# Mutating a minibinder against a PepSY domain-containing protein

Our target was a PepSY domain-containing protein from Paracoccaceae.

Target sequence: MTRLLTSLTTFLTIITASAVHAEPNCGPRAAVIAHLADNFGESRQSIGMGQEGRVVEVFASPETGTWTITVTLPNGTTCLVAAGSAFELLAEAPTPGGTES

Starting binder sequence: SLKEILKIIAKYLKDNGIDMSNVQLSAGLYEDEDGKQYILFIFVQKDKNGNMGKPDFYHVPYDGKPLTYEEILKIADEIYKIIKSN

Predicted starting complex, target first:
């Protein structure tokens, strides 16, 4: 009977033990995307090109408010570079995930 | 509330001539390993082809107190400068 404790611990653990310091938080892009979707309900909200052919992507869950920023290297390796909570998006024409009323 | 802050920033950008249909504006809270919180602002502009371009970031420390209107406008002006320089 640790559901309340688990919920609080999971919330704190995700923030404090988020991929920033546990391990090198990199992997094949498909595996990283699946991890974000399966474990956090996060889907891509934006994508952009960084320096040297790197791709920067922002993932978020509107339902939980969690978010993750990734960088994908030219060889296809995707690393988590930041994560947090309380995500808010102010967009007039969202593309990923469709427009659902 | 971050949503309200984003609305104020969006109005500032629009009032200064930014076509907001070409800009995605978002924000989130994050916490560093020392427990300090930040508001991270994320903004992405469409490029000439209509594709979303490189995301830009601006973060400020957050101590739990609401940002003042003046602080929000200063953030909006910094974001405006970044957008204009692109």
């Amino acid at each position: 009977m640790t559901r309340l404790l688990t919920s609080l611990t999971t919330f704190l653990t995700i923030i404090t033990a988020s991929a920033v310091h546990a391990e090198p938080n990199c992997g094949p892009r498909a595996a990283v995307i699946a991890h974000l979707a399966d474990n956090f309900g996060e889907s891509r909200q934006s994508i952009g090109m960084g320096q040297e052919g790197r791709v920067v992507e922002v993932f978020a869950s509107p339902e939980t408010g969690t978010w993750t920023i990734t960088v994908t290297l030219p060889n296809g390796t995707t690393c988590l570079v930041a994560a947090g909570s309380a995500f808010e998006l102010l967009a007039e024409a969202p593309t990923p995930g469709g427009t659902e009323s | 509330s971050l949503k309200e802050i984003l609305k104020i920033i969006a109005k500032y950008l629009k009032d200064n001539g930014i076509d907001m249909s070409n800009v995605q504006l978002s924000a989130g809270l994050y916490e560093d390993e020392d427990g300090k919180q930040y508001i991270l602002f994320i903004f992405v502009q469409k490029d000439k082809n209509g594709n979303m371009g490189k995301p830009d970031f601006y973060h400020v420390p957050y101590d739990g107190k609401p940002l003042t209107y003046e602080e929000i406008l200063k953030i909006a002006d910094e974001i405006y400068k970044i957008i204009k320089s692109n």

Every structure and every verdict on binding here came from computation, not measurement.

## Tyr30Phe/Val44Met/Lys54Pro

We began in the binder's strands, where Tyr30 rested on the target's Trp67, Val44 grazed its Ser46, and Lys54 lay against its Met49.

The three mutations weakened predicted affinity, so the starting design remained the current lead. No reliable bound structure emerged, leaving us no contacts from which to assign blame.

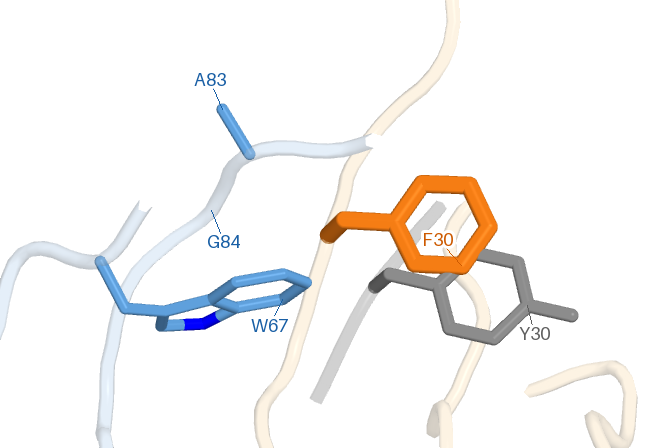
Tyr30Phe, with the old side chain in gray, the new one in orange, and target Trp67, Ala83 and Gly84 in blue. These views use one predicted model apiece and draw its polar contacts as dashes; the text goes by what most predictions agree on, which may be fewer bonds.

## Ser21Tyr/Ala27His

Ser21, in a binder loop, brushed target Glu92, while Ala27, in the first strand, paired backbone to backbone with target Glu88.

Predicted target engagement fell relative to the current lead. The variant could not be placed with confidence. Histidine may have disturbed the strand pairing, but the tyrosine could also have been responsible.

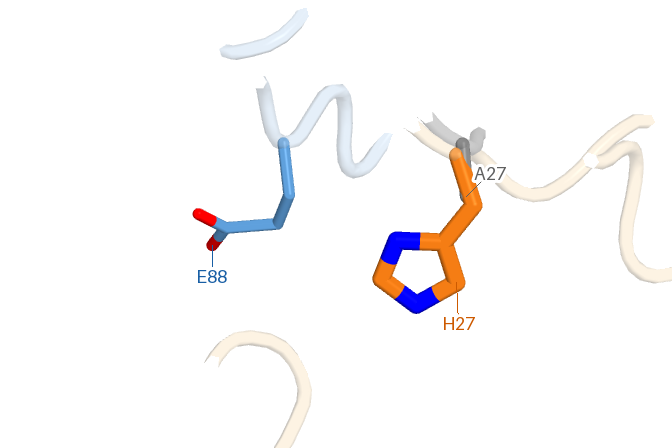
Ala27His beside target Glu88, with the variant overlaid on the earlier pose.

## Leu29Met/Leu40Ile

In the binder's first strand, Leu29 hydrogen-bonded through its backbone to target Trp67 and Ser85 and touched Ala86. Leu40, in the second strand, leaned on that same tryptophan.

In the prediction, this variant seemed to bind about as strongly as the current lead, and it was not kept. The contacts were unchanged, plausibly because both swaps preserved hydrophobic character and approximate size.

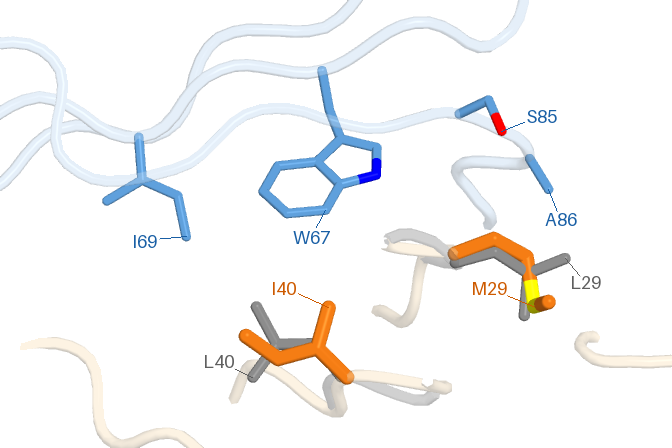
Leu29Met/Leu40Ile with target Trp67, Ile69, Ser85 and Ala86.

## Ser26Ala/Pro55Ala/His59Arg

Ser26, in the binder's first strand, sat against target Phe87 and Leu89. In the third strand, Pro55 touched target Val56, and His59 had no lasting contact.

Predicted affinity came out far ahead, and this variant became the current lead. Ala55 kept target Val56, added Gly48, and formed a backbone hydrogen bond with Met49. Proline lacks an amide hydrogen, so replacing it probably freed the strand to pair. Ala26 kept its hydrophobic neighbors, which may prefer a methyl group to a hydroxyl, and Arg59 stayed off the interface. Elsewhere, binder Gln24 gained a hydrogen bond to target Ser46, and binder Met52 reached target Ile47. No single mutation could claim the gain.

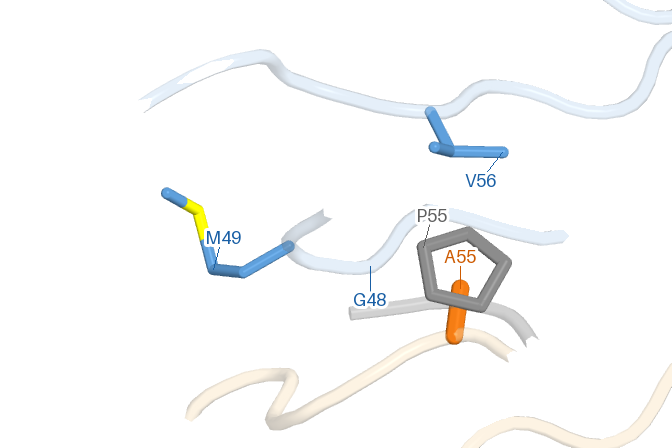
Pro55Ala with target Gly48, Met49 and Val56, the old binder overlaid on the new pose.

## Lys3His/Leu6Lys

This round took us to the binder's first helix, where Lys3 and Leu6 both lay against target Glu88, and Leu6 also met target Leu90.

The variant probably bound worse, going by the prediction, and was dropped. His3 only skimmed Glu88. Lys6 still touched Leu90 and hydrogen-bonded to the backbone of target Leu89, while the first strand gained contacts with target Leu90 and Ala91. These additions apparently could not repay lost packing on Glu88, or the cost of a charge beside a leucine.

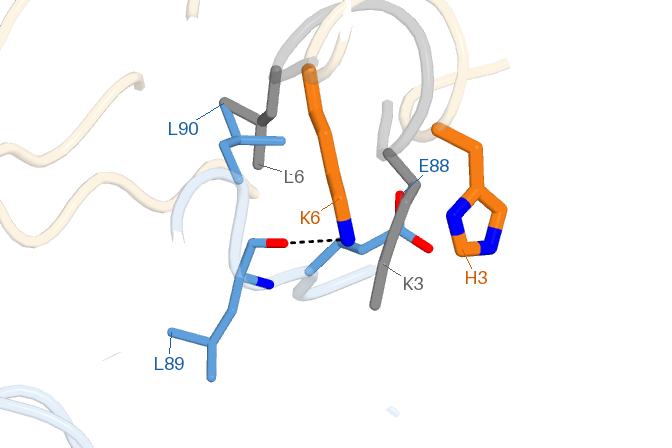
Lys3His/Leu6Lys with target Glu88, Leu89 and Leu90, the old binder overlaid on the new pose.

## Lys3Phe/Gln24Leu/Ala55Pro

Binder Lys3 touched target Glu88. Gln24, in the first strand, hydrogen-bonded to target Gln45 and Ser46, and Ala55 paired with target Met49.

Together, these mutations sharply weakened predicted affinity, and the current lead stood. No trustworthy complex appeared. Leucine cannot make glutamine's side-chain hydrogen bonds, and proline cannot donate a backbone one, so the hold on that target strand plausibly suffered at both ends.

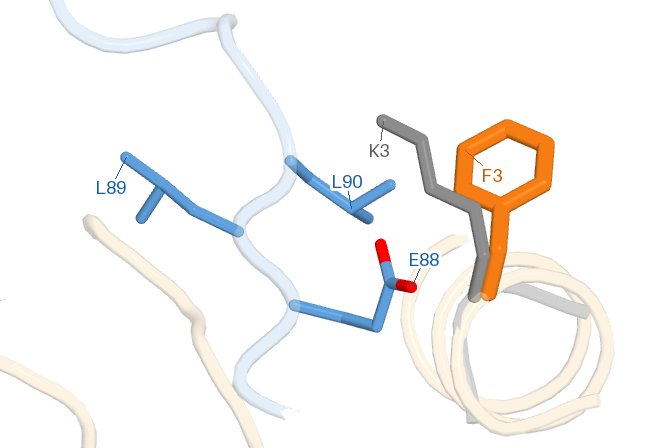
Lys3Phe with target Glu88, Leu89 and Leu90, the variant overlaid on the earlier pose.

## Leu6Gly/Lys46Glu/Phe57Leu

Binder Leu6 covered target Glu88 and Leu90, and Phe57, in the third strand, covered target Val56 and Ile69. Lys46, in the second strand, had no regular partner.

Modelled engagement was reduced, and the current lead stayed. The binder shifted: Gly6 and Leu57 scarcely reached Leu90 and Ile69, respectively, Glu46 grazed target Ala93 and Pro96, and binder Ile42 lost target Val58. Despite new first-strand contacts, the smaller side chains probably left too much hydrophobic surface uncovered.

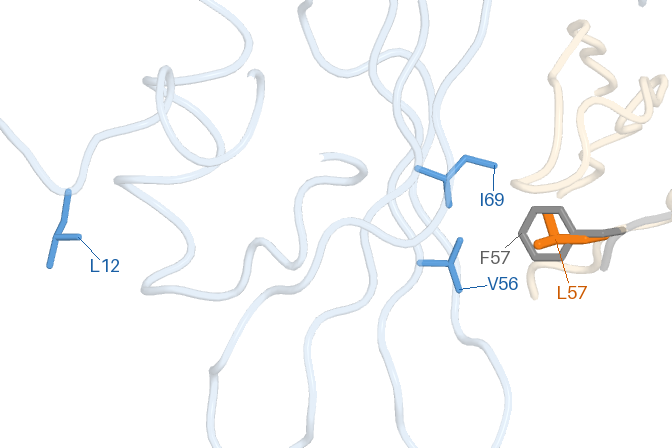
Phe57Leu with target Leu12, Val56 and Ile69.

## Met52Pro/Lys54Pro

Met52, in a binder loop, lay on target Ile47 and Gly48. Nearby, Lys54 by now only brushed target Met49.

This variant seemed, by prediction, to bind more strongly, and it became the current lead. Pro52 kept Ile47 and Pro54 still brushed Met49, so contacts did not explain the gain. The prolines may have stiffened this segment in its bound shape. Notice that Lys54Pro had also appeared in the unsuccessful first round, in different company.

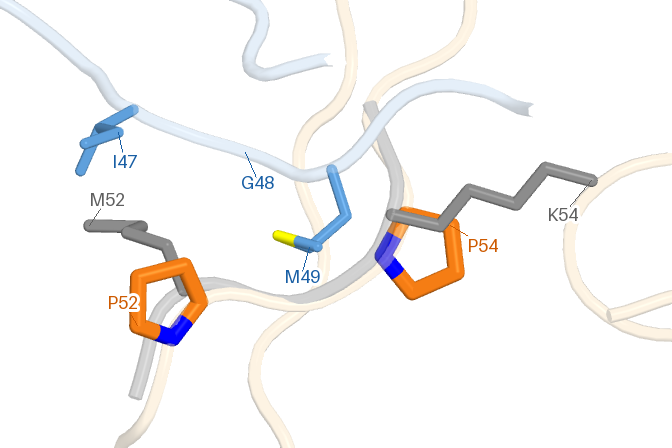
Met52Pro/Lys54Pro with target Ile47, Gly48 and Met49, the old binder overlaid on the new pose.

## Phe43Met/Asp56Ser

Neither Phe43, in the binder's second strand, nor Asp56, in its third, touched the target consistently.

Set against the current lead, predicted affinity came out ahead, and both mutations were carried forward. The new residues made no stable target contact either. An indirect effect on the binder's sheet was possible, but that remained a guess.

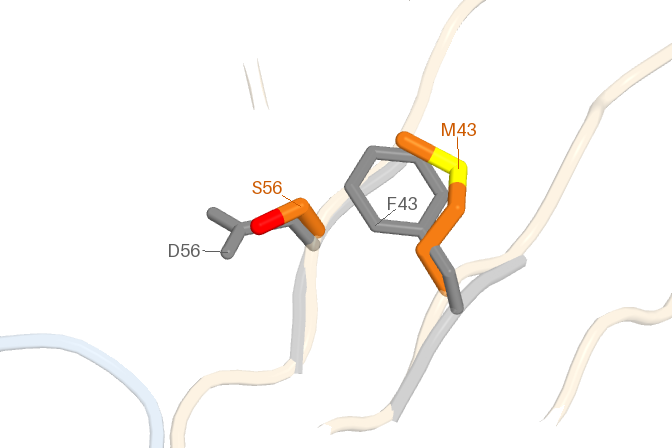
Phe43Met/Asp56Ser, with no target residue near enough to draw.

## Lys7Arg/Tyr30Phe/Gln37Glu

Lys7, on the binder's first helix, grazed target Leu90. Tyr30 rested on target Trp67, and Gln37, in the second strand, lacked a steady partner.

The variant was expected to bind about equally well, and it was set aside. All three positions behaved as before, suggesting that the aromatic ring at position 30 sufficed without its hydroxyl.

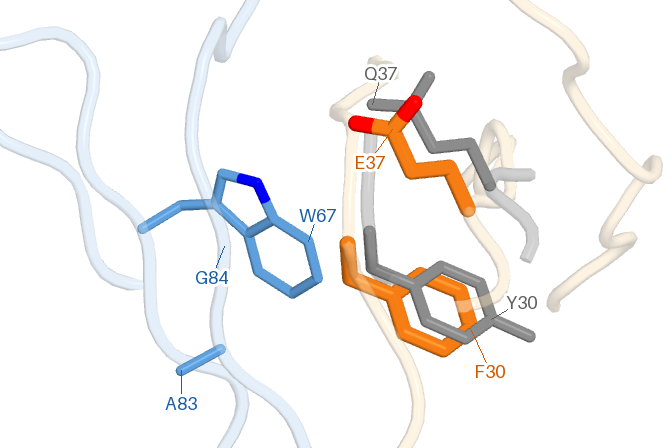
Tyr30Phe/Gln37Glu with target Trp67, Ala83 and Gly84.

## Lys7Arg/Tyr30Phe

Next came the same mutations beside target Leu90 and Trp67, with binder Gln37 left alone.

The pair left predicted affinity essentially as it was, and was not adopted. Both residues kept their contacts, and binder Leu25 added packing on Leu90. Taken with the previous round, this suggested that the charge at position 37 mattered little.

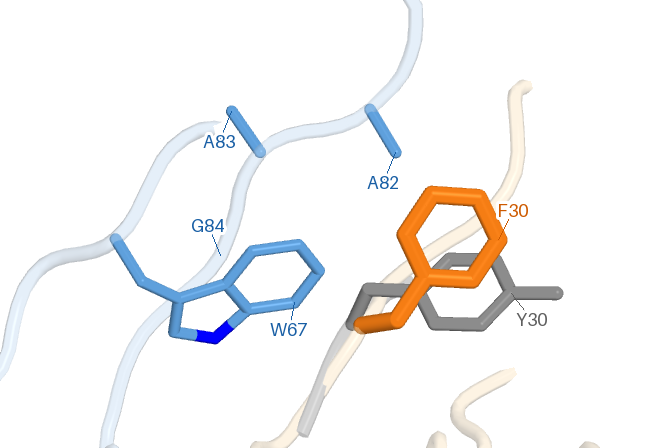
Tyr30Phe with target Trp67, Ala82, Ala83 and Gly84.

## Ile5Thr/Val44Met

Ile5, in the binder's first helix, had no persistent contact, while Val44 skimmed target Ser46, Ile47 and Gly48.

Computed engagement was comparable, so the current lead held. Met44 settled more closely on Ser46 and Ile47, but binder Leu2 lost target Ala86. Those changes may have cancelled, or both may have been minor.

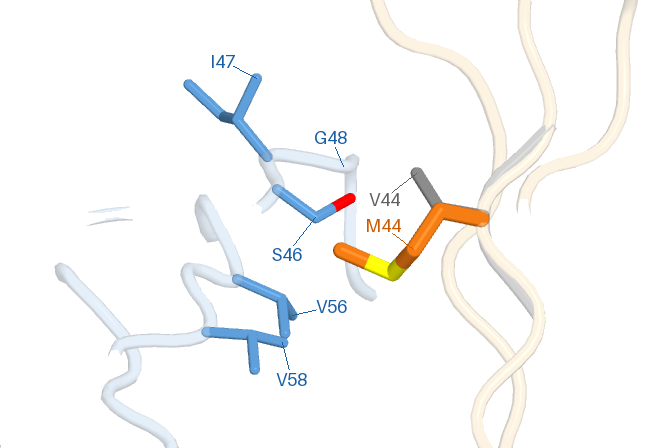
Val44Met with target Ser46, Ile47 and Gly48, the old binder overlaid on the new pose.

## Leu2Phe/Leu29Lys/Leu40Phe

Three binder leucines changed here. Leu2, in the first helix, touched target Ala86 and Glu88, Leu29 also met Ala86, and Leu40 lay on target Trp67.

The variant seemed about as strong in predicted binding, and was not retained. Phe2 kept its partners, and Phe40 additionally reached target Ile69. Lys29 lost Ala86 but preserved the backbone bonds to target Trp67 and Ser85. As with methionine earlier, position 29 appeared to contribute mainly through its backbone.

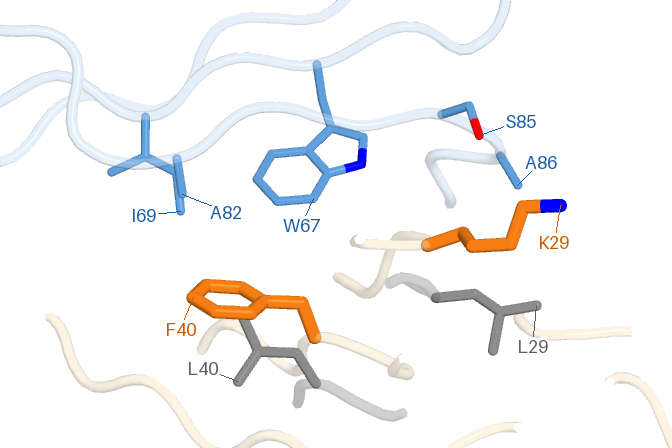
Leu29Lys/Leu40Phe with target Trp67, Ile69, Ser85 and Ala86.

## Lys7Arg/Lys36Glu

Binder Lys7 sat at the fringe of target Leu90, and Lys36, in the second strand, had no settled contact.

Predicted affinity came out about even, leaving the current lead in place. Arg7 stayed marginal and Glu36 found no partner, so the charge reversal was probably too peripheral to matter.

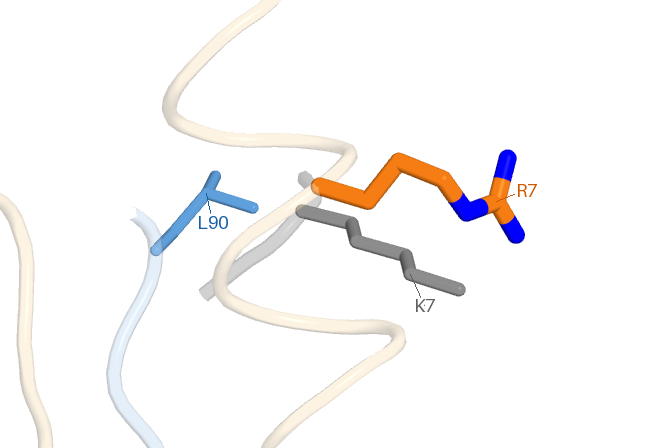
Lys7Arg beside target Leu90.

## Leu2Ala/Ala27Val/Val44Pro

Binder Leu2 lay on target Ala86 and Glu88, Ala27 paired with that glutamate's backbone, and Val44 lightly touched target Ser46 through Gly48.

This variant probably bound far worse, according to the prediction, and was discarded. Ala2 lost Ala86, Val27 kept the backbone bond, and Pro44 still grazed Ser46 and Ile47. Such modest changes hardly explained the drop. Proline may have distorted the second strand, though its effect was not isolated.

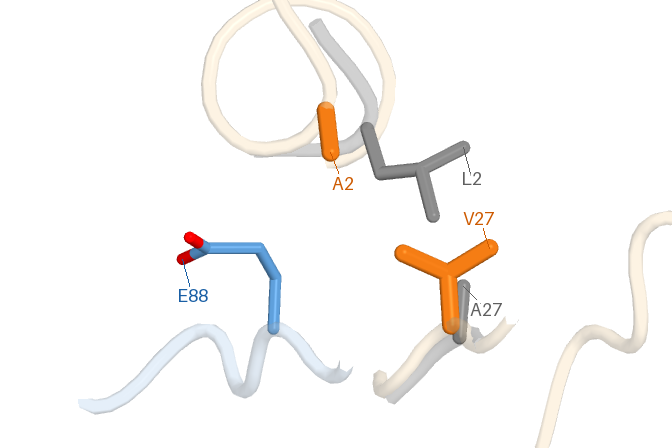
Leu2Ala/Ala27Val beside target Glu88, the old binder overlaid on the new pose.

## Lys3Gln/Ala27Leu

In the current lead, Lys3 rested on target Glu88 and Leu90, and Ala27 held Glu88 through the backbone.

These mutations left predicted affinity roughly unchanged and were not kept. Gln3 hydrogen-bonded to Glu88 and to the backbones of target Leu89 and Ala91, while Leu27 kept the pairing and added packing. However, the binder shifted, and its Leu2 lost target Ala86. Exposed hydrogen bonds compete with water, which may have limited their value. Leucine's fit also argued against bulk alone explaining the earlier setbacks involving position 27.

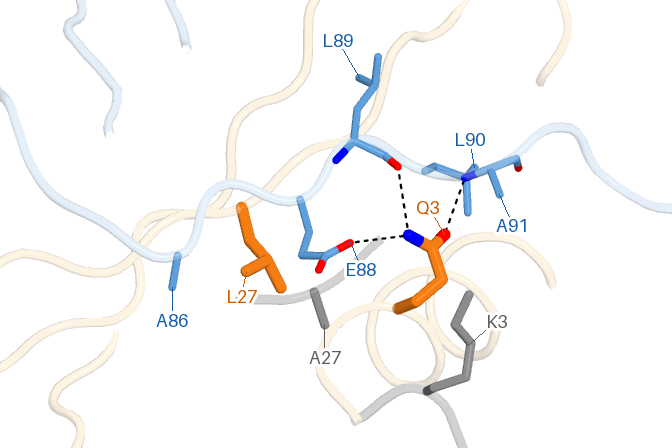
Lys3Gln/Ala27Leu with target Ala86, Glu88, Leu89, Leu90 and Ala91.

## Leu2Asn/Val44Asn

Asparagine replaced both binder Leu2, against target Ala86 and Glu88, and binder Val44, beside target Ser46 through Gly48.

Predicted engagement declined, and the current lead remained. Asn2 still touched Glu88 and hydrogen-bonded to the backbone of Ala86, while Asn44 bonded to Ser46. The new bonds perhaps failed to offset lost hydrophobic surface, and asparagine generally suits helices and strands less well than the residues it replaced.

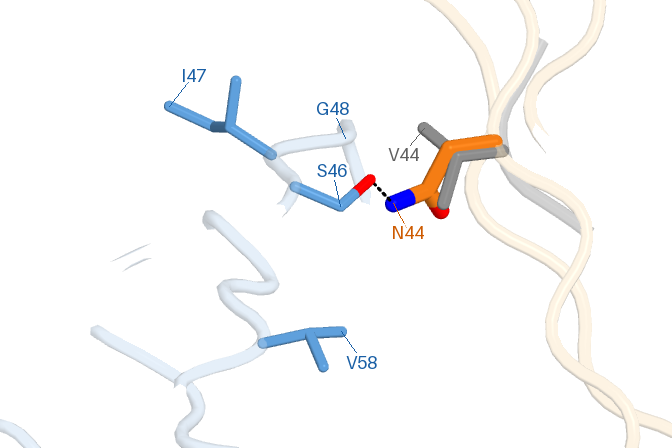
Val44Asn with target Ser46, Ile47, Gly48 and Val58.

## Gly28Gln/Pro52Leu

Gly28, in the binder's first strand, lightly touched target Trp67, Ser85, Ala86 and Phe87. Pro52 lay on target Ile47.

In the prediction, this variant seemed to bind far less strongly, and it was dropped. No dependable bound arrangement emerged. Glutamine may have crowded the paired strands where glycine had needed no room, and leucine may have loosened the loop, but we could not separate the two.

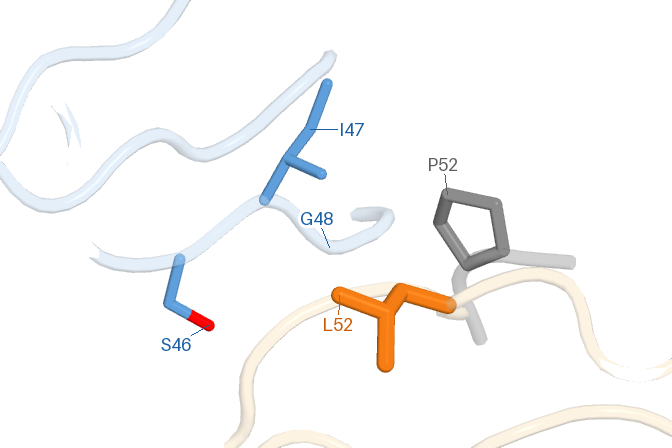
Pro52Leu with target Ser46, Ile47 and Gly48, the variant overlaid on the earlier pose.

## The final design and what the predictions favored

The best design combined Ser26Ala/Pro55Ala/His59Arg, Met52Pro/Lys54Pro and Phe43Met/Asp56Ser. It was predicted to bind far better than the starting design, with a confidently modelled interface.

Final binder sequence: SLKEILKIIAKYLKDNGIDMSNVQLAAGLYEDEDGKQYILFIMVQKDKNGNPGPASFYRVPYDGKPLTYEEILKIADEIYKIIKSN

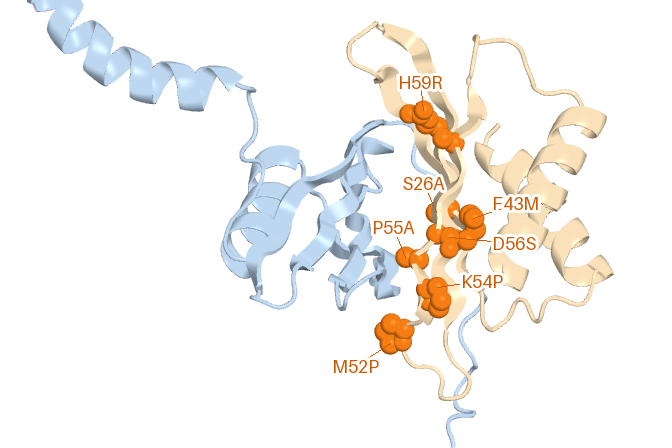
The final complex, with the target in pale blue, the binder in pale orange, and side chains that differ from the start as orange spheres.

So what did this target want? The predictions favored backbone pairing along two stretches. Binder Leu25, Ala27 and Leu29 paired with target Leu90, Glu88 and Ser85. Binder Gly53 and Ala55 paired with target Met49, supported by a hydrogen bond from binder Gln24 to target Ser46. The favored pattern kept a backbone amide hydrogen at binder position 55, prolines at 52 and 54, and glycine at 28.

Around that pairing, the predictions favored hydrophobic cover. Binder Leu2 and Leu6 lay over target Ala86, Glu88 and Leu90, and a small Ala26 met target Phe87 and Leu89. An aromatic residue at binder position 30 and a hydrophobic one at 40 met target Trp67, while binder Ile42 and Phe57 covered target Val56, Val58 and Ile69.

The warnings all came from combined mutations, so each remained tentative. On the binder, the predictions disfavored small or polar residues at 2 and 6, a smaller side chain at 57, proline at 44 or 55, asparagine at 44, and bulk at 28. Extra hydrogen bonds did not improve predicted binding when packing was lost alongside them.